# Fitting a minibinder to a Cro/CI family regulator

The surface this binder covers is a patch of short helices and connecting loops on a Cro/CI family transcriptional regulator. Charged side chains share it with threonines and small hydrophobic residues, offering a mix of salt bridges, hydrogen bonds and nonpolar packing.

The target sequence: MSIEQIISRLKACPEIRTKTRIAEICGVTIQAVRGWKRIPSEHCRRLEVAACGAVTRYEMRPDVFGPAFNDDSDLTAA

The starting design, a 67-residue minibinder: SRRRRKTLLRMLKRLAAEGKLSAATAMLFPGSPDDYEDDDIEYLLEKIRREAPPAYEAVRRAVERAQ

Predicted complex (target, then binder):
């Protein structure tokens, strides 16, 4: 998934909506967010929580977190 | 417009330097006008309205005049 697609999906989330909010959640400047080629791995969990799981760390940085595990979904049993 | 964004950022940086904005809000401004979209502008104006209400009217007026 491209950085543009990830940002677009994050902005579609009601808790986020804007690049400024992404910057605020991550504790960085909006200039930093605009220049991202990939989401920094240290921000992925925070953004995933803010998105209520709509965009996951595995989608943001599969090179860092790898693909999602089926075992994780078993924890919810739903 | 770009000029409206420049004006807003200049005034936000001034307010932050005066200690009128929270540290979290002050961290949002180091950027160029091209980094901000219209929804970012509205969010920042809302932050000013909540955190520095006396300054809100002056900032809003200056941004509107910078068309």
């Amino acid at each position: 998934m491209s950085i543009e697609q990830i940002i677009s999906r994050l902005k579609a989330c009601p808790e986020i909506r804007t690049k400024t909010r992404i910057a605020e959640i991550c504790g960085v400047t909006i200039q930093a967010v605009r220049g991202w080629k990939r989401i920094p791995s240290e921000h992925c969990r925070r953004l995933e929580v803010a998105a209520c799981g709509a965009v996951t760390r595995y989608e943001m940085r599969p090179d860092v977190f790898g693909p999602a595990f089926n075992d994780d979904s078993d924890l919810t049993a739903a | 417009s770009r000029r409206r964004r420049k004006t807003l950022l200049r005034m936000l940086k001034r307010l932050a330097a005066e200690g009128k904005l929270s540290a979290a809000t002050a961290m949002l401004f180091p950027g160029s006008p091209d980094d901000y979209e219209d929804d970012d502008i509205e969010y920042l104006l809302e932050k000013i309205r909540r955190e520095a209400p006396p300054a809100y009217e002056a900032v809003r007026r200056a941004v509107e005049r910078a068309q």

Every structure here comes from computation, as does every gain, loss or neutral result, and none is measured. Each round tests a mutation in the binder against the reference, the best design so far. At first that is the starting design, which has no reliably predicted position on the target.

## The binder's central loop and flanking helices

Round 1 changes glutamate 37 to methionine, and the variant is predicted to bind worse. This loop position trades a negative charge for a flexible, nonpolar side chain. Neither version docks convincingly, so no particular contact can be blamed.

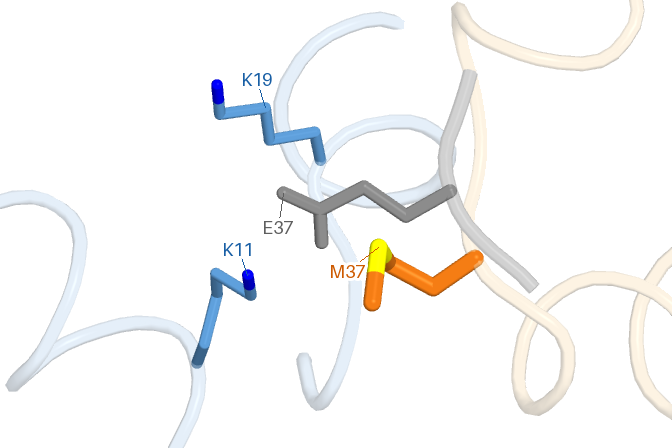
Glutamate 37 to methionine near the target's Lys11 and Lys19, with the old side chain in gray, the new one in orange and target residues in blue. Each close-up shows one of several predicted models, with close polar atoms joined by dashes; a bond that most other predictions lack is treated as absent in the text.

With leucine 28 to arginine in round 2, the design is again predicted to bind worse. A long, positively charged side chain replaces a compact hydrophobic one in the binder's second helix. The placement is uncertain before and after, leaving the cause open.

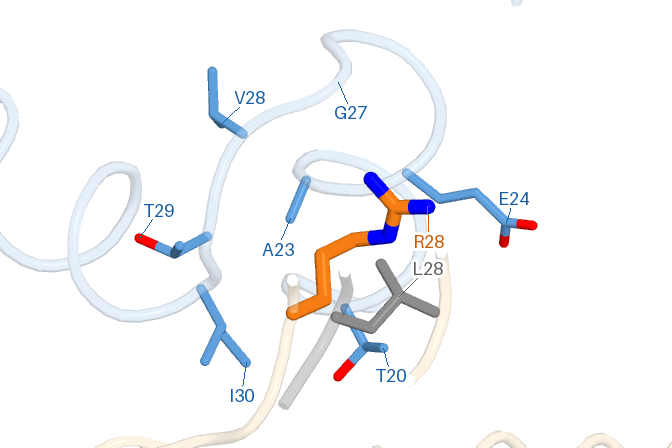
Leucine 28 to arginine, with target residues including Thr20, Ala23 and Glu24.

Round 3 tries glutamate 37 to leucine, which is predicted to weaken binding. There is still no dependable pose to inspect. Methionine and leucine both remove the carboxylate, however, which suggests that the charge may be useful here.

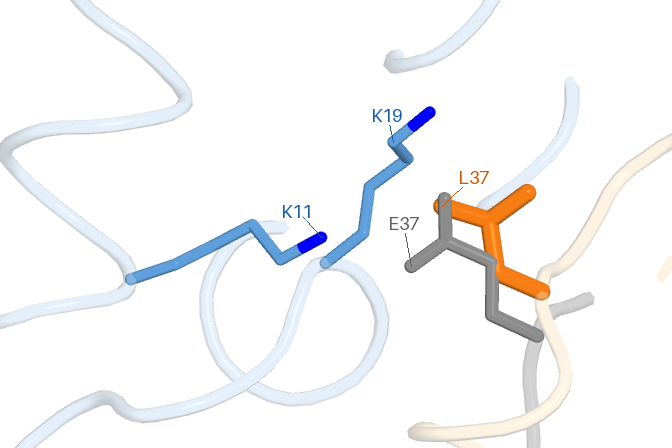
Glutamate 37 to leucine, beside the target's Lys11 and Lys19.

Worse binding is also predicted for round 4, aspartate 35 to phenylalanine. A small acid in the loop becomes a bulky aromatic ring. With both poses unresolved, the effects of size and charge cannot be separated.

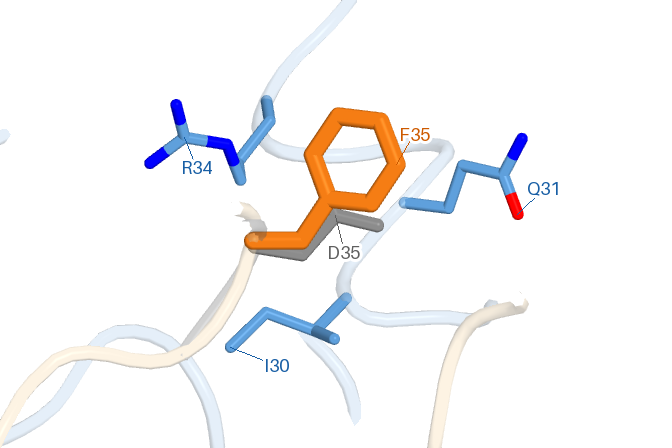
Aspartate 35 to phenylalanine, with the target's Ile30, Gln31 and Arg34.

In round 5, aspartate 40 to glutamate is predicted to bind worse. This mutation in the third helix keeps the charge and adds just one methylene group. Side-chain length may therefore matter, though neither model is firm enough to show how.

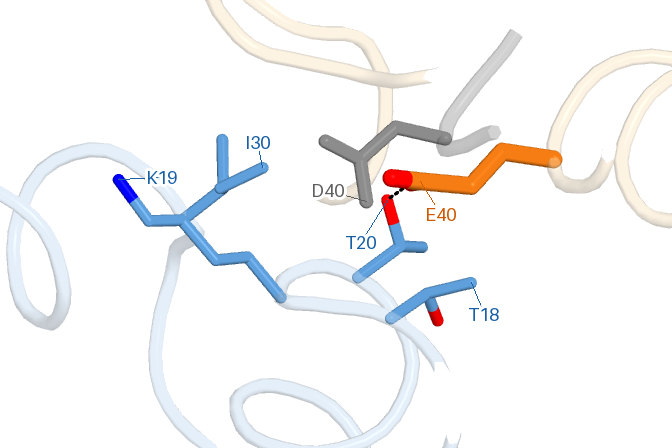
Aspartate 40 to glutamate, near the target's Thr18, Lys19, Thr20 and Ile30.

Round 6 turns proline 30 to aspartate, and this design is predicted to bind better. The binder now takes up a defined position, although its new Asp30 makes no consistent contact with the target. Removing proline's ring frees the backbone and restores an amide hydrogen, so the benefit may come through the shape of the loop. Asp30 is carried forward in the new reference.

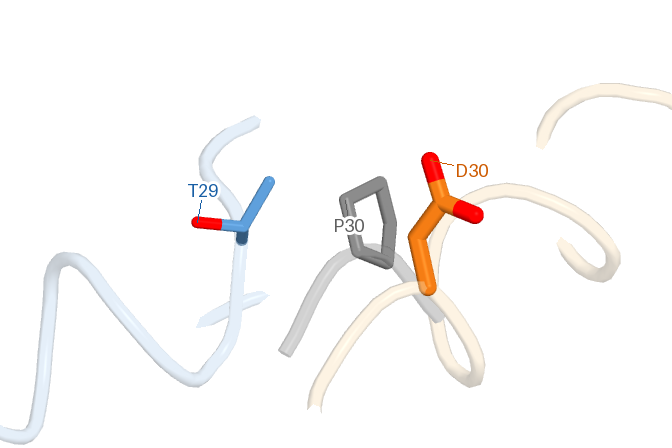
Proline 30 to aspartate, beside the target's Thr29.

## Along the target's Thr18, Thr20 and Ile30

Round 7 takes aspartate 39 to isoleucine and is predicted to bind worse. In the reference, Asp39 of the binder's third helix forms a salt bridge with the target's Lys11 and rests against its Thr18. Isoleucine cannot form that bridge, and the variant has no reliable pose. This particular reference may depend on the charge pair to hold its position.

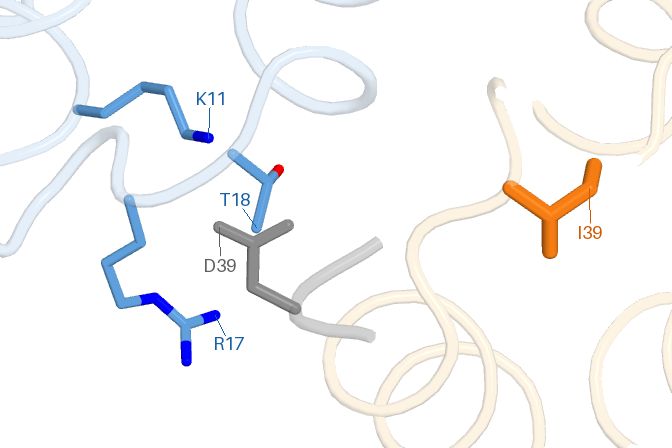
Aspartate 39 to isoleucine, overlaid on the earlier design's pose, with the target's Lys11, Arg17 and Thr18.

Leucine 28 to phenylalanine, in round 8, lowers the predicted binding. The binder's Leu28 lies against Thr20 and Glu24 on a target helix, and with the ring in its place the docking becomes uncertain. Both side chains are hydrophobic, so the position seems to need a particular shape as well.

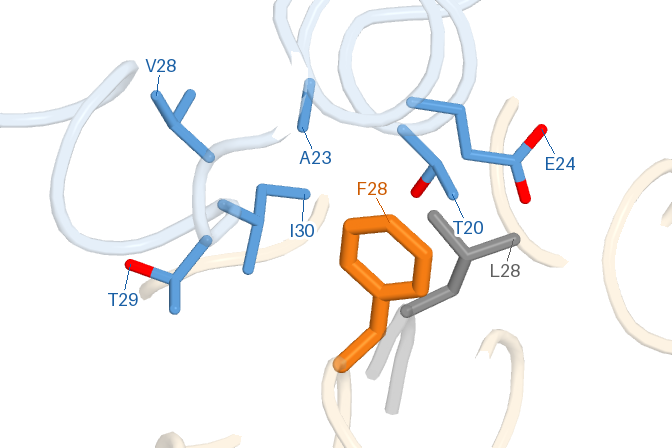
Leucine 28 to phenylalanine, with target residues including Thr20, Ala23 and Glu24.

For round 9, glycine 31 to aspartate, the prediction is worse binding. The binder's Gly31 sits in the loop and only grazes the target's Ile30 and Gln31, while the variant cannot be placed with confidence. There may be little room for a side chain, or the loop may need backbone angles that glycine reaches most easily.

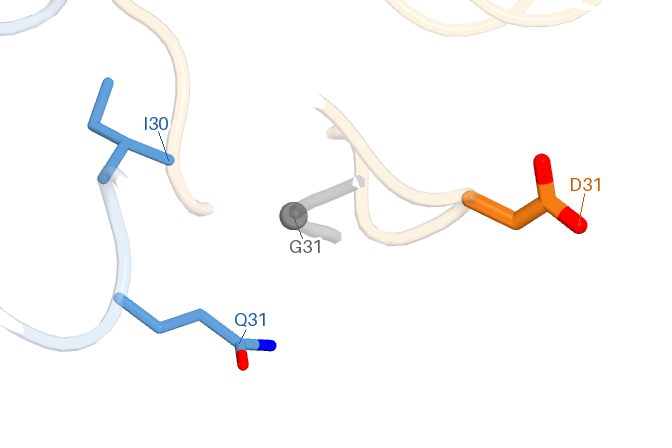
Aspartate replacing glycine 31, overlaid on the earlier design's pose beside the target's Ile30 and Gln31.

Round 10 changes aspartate 35 to valine, and the design is predicted to bind about as well as before. The binder's Asp35 forms a salt bridge with the target's Arg34, makes a backbone hydrogen bond to Lys19, and lies against Ile30, Gln31 and Arg34. Valine keeps only the packing on Ile30 and Arg34. Given the earlier result with phenylalanine, compactness may count for more than charge here. The reference keeps Asp35.

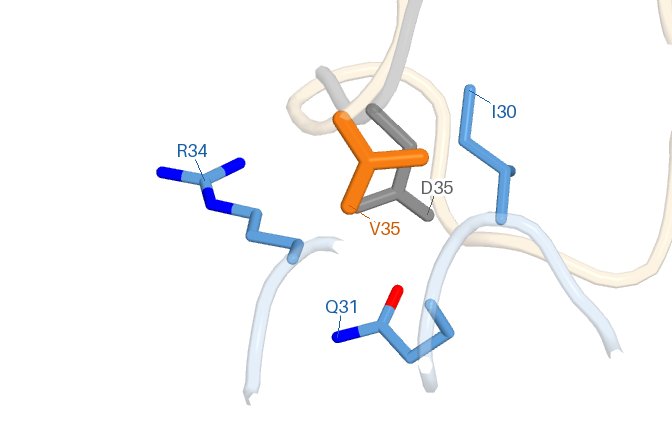
Aspartate 35 to valine, with the target's Ile30, Gln31 and Arg34.

In round 11, leucine 28 to alanine is predicted to bind worse. Alanine's methyl group probably falls short of the target's Thr20 and Glu24, which leucine reaches, and the pose is no longer well defined. Shrinking this side chain appears to suit the site no better than enlarging it.

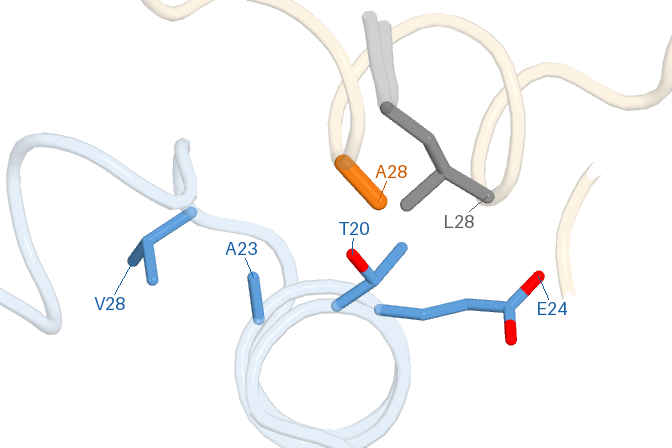
Leucine 28 to alanine, near the target's Thr20, Ala23, Glu24 and Val28.

Round 12, aspartate 40 to arginine, is predicted to bind far worse. The binder's Asp40 nestles against the target's Thr20 and hydrogen-bonds both to that residue and to the backbone of Lys19 and Thr20. A short carboxylate is well suited to accepting such bonds from hydroxyls and backbone amides. Arginine is long and a donor, which may explain why the variant finds no settled position.

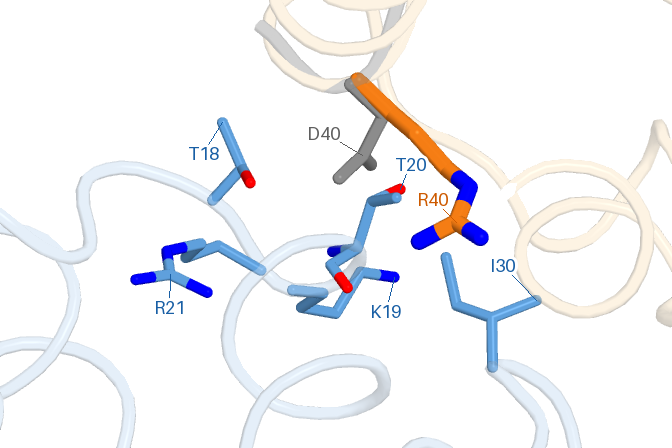
Aspartate 40 to arginine, overlaid on the earlier design's pose, with the target's Thr18, Lys19, Thr20 and Arg21.

Aspartate 40 to glutamine follows in round 13, with far worse binding predicted as well. Glutamine can hydrogen-bond, but it is neutral and longer than aspartate, and the model no longer supports a clear fit at the target's Lys19 and Thr20. Together with the glutamate result, this suggests that the site needs an acceptor at aspartate's exact reach.

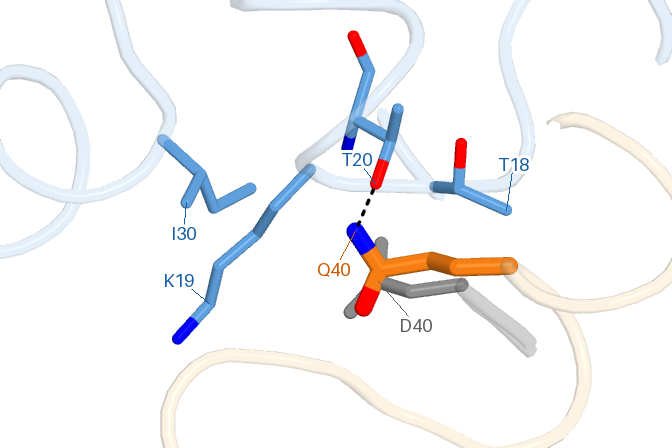
Aspartate 40 to glutamine, with the target's Thr18, Lys19, Thr20 and Ile30.

## The first helix and the binding face

Round 14 changes leucine 12 to glycine, and the design is predicted to bind far better. Neither residue makes lasting contact with the target from this spot in the binder's first helix. Elsewhere, the binder's Met27 gains packing against the target's Thr29. Removing the leucine may let the binder's helices settle differently, but the contacts do not account for so large an effect, and glycine usually destabilizes a helix. Gly12 joins Asp30 in the reference.

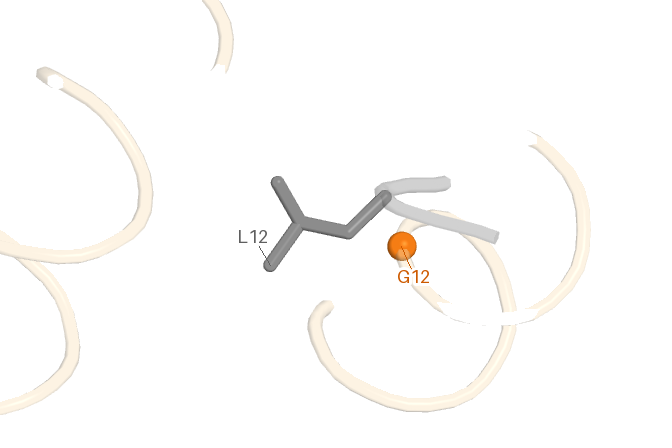
Leucine 12 to glycine, with no target residue near enough to be drawn.

Glycine 31 to leucine, in round 15, is predicted to bind far worse. The light touch of the binder's glycine on the target's Ile30 and Gln31 gives way to an unresolved pose. An acidic and a hydrophobic replacement have now both fared poorly, which points to limited space or backbone geometry as the constraint.

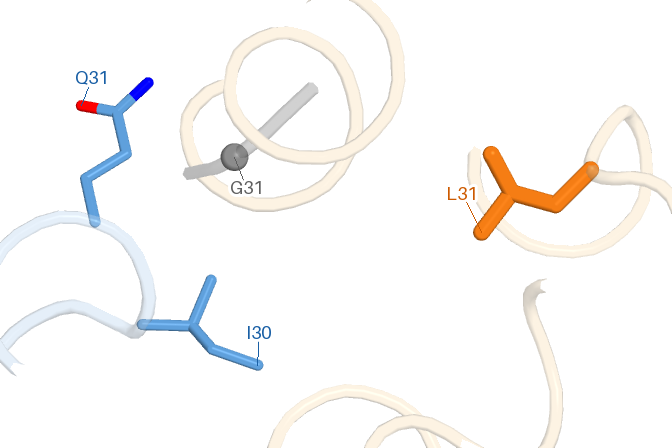
Leucine replacing glycine 31, overlaid on the earlier design's pose beside the target's Ile30 and Gln31.

Round 16 swaps leucine 28 to serine, and predicted binding is worse. In this reference the binder's Leu28 covers the target's Thr20, Ala23 and Glu24, whereas serine only brushes Thr20. The binder's Tyr43 also shifts its packing from the target's Glu24 to Thr18. Leucine's branched side chain seems to fill this patch in a way that neither the smaller nor the larger replacements match.

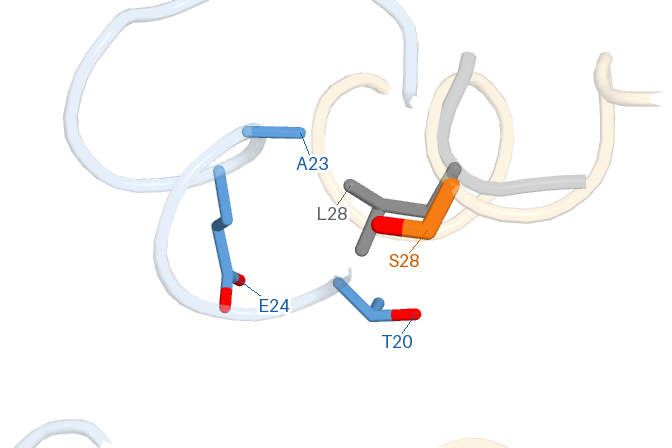
Leucine 28 to serine, with the target's Thr20, Ala23 and Glu24.

With aspartate 40 to leucine in round 17, the design is predicted to bind far worse. The binder's Asp40 packs against the target's Thr20 and hydrogen-bonds to its side chain and backbone. Leucine has a similar branched outline but no oxygen to accept those bonds, and the docking becomes unreliable. Shape alone is apparently not enough.

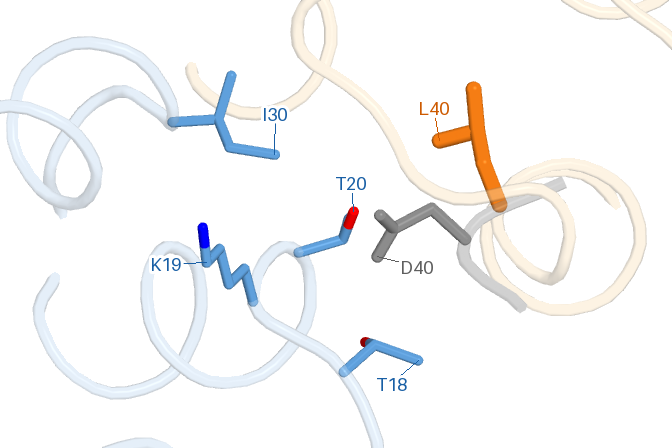
Aspartate 40 to leucine, near the target's Thr18, Lys19, Thr20 and Ile30.

Round 18 returns to aspartate 39 to isoleucine, which is now predicted to bind far better. The binder gives up this position's salt bridge with the target's Lys11, while isoleucine keeps the packing on Thr18, whose methyl group is a natural partner for it. The binder's Asp30 now lies against the target's Thr29 and Ile30 and hydrogen-bonds to the Ile30 backbone. Meanwhile, the binder's Asp35 loses its backbone hydrogen bond to the target's Lys19, Glu37 stops packing on that lysine, and Asp40 loses its bond to the Thr20 backbone.

This pattern suggests a small shift of the binder that brings Asp30 into play. The reference differs from that of round 7 only by Gly12, so a residue outside the interface reverses the predicted effect of the same mutation. Ile39 is carried forward.

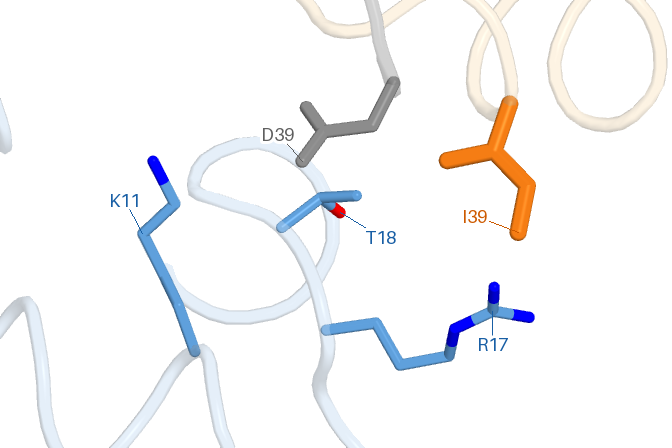
Aspartate 39 to isoleucine, with the target's Lys11, Arg17 and Thr18.

In round 19, serine 32 to tyrosine is predicted to bind far worse. The binder's Ser32, in the loop, makes only glancing contact with the target's Arg34, and the tyrosine variant has no trustworthy pose. The large ring may crowd the interface or distort the loop, though that slight contact cannot tell us which.

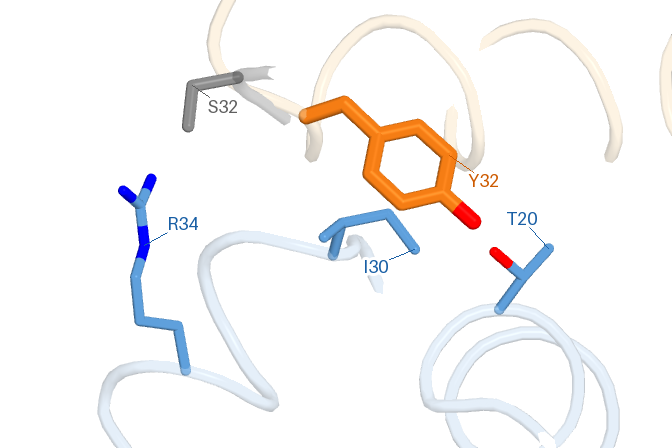
Serine 32 to tyrosine, overlaid on the earlier design's pose, with the target's Thr20, Ile30 and Arg34.

## The interface as a whole

The best design is the one from round 18, combining proline 30 to aspartate, leucine 12 to glycine and aspartate 39 to isoleucine. It is predicted to bind far better than the starting design, and its interface is modelled with confidence.

Its sequence: SRRRRKTLLRMGKRLAAEGKLSAATAMLFDGSPDDYEDIDIEYLLEKIRREAPPAYEAVRRAVERAQ

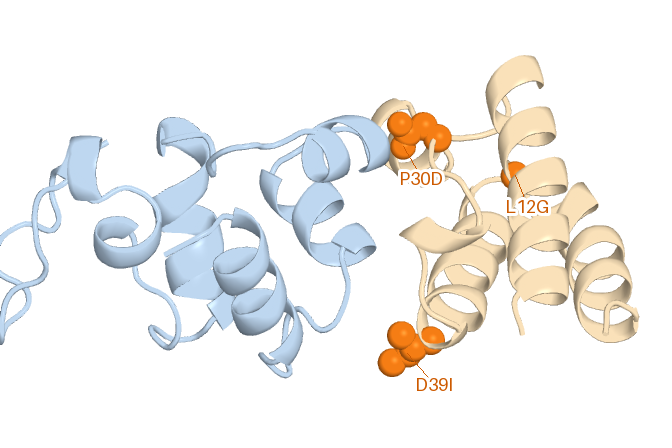
The whole final complex, with the target in pale blue, the binder in pale orange and the side chains that differ from the start as orange spheres.

For this target, the predictions favor short acidic side chains that can accept hydrogen bonds around its threonines. In the best design, the binder's Asp40 bonds to the target's Thr18 and Thr20, and no longer, neutral or basic replacement tried matches it. The binder's Asp30 bonds to the target's Thr29 and Gln31 and to the backbone of Ile30 and Gln31.

Beside these, the models favor nonpolar side chains of fitting size: leucine at binder position 28 against the target's Thr20, Ala23 and Glu24, and isoleucine at 39 against Thr18, provided Gly12 is present. The binder's Met27 also packs against the target's Val28 and Thr29, Tyr36 against Ile30, and Tyr43 against Arg21 and Glu24, with a hydrogen bond to the latter, though none of these three is tested by mutation.

Salt bridges complete the modelled interface, joining the binder's Glu37 to the target's Lys11, Asp35 to Lys19 and Arg34, and Lys47 to Glu24. Not every bridge appears essential, since valine is tolerated at 35 in an earlier reference. The predictions argue against proline at binder position 30, nonpolar replacements at 37, aromatic bulk at 32 or 35, and adding a side chain at Gly31.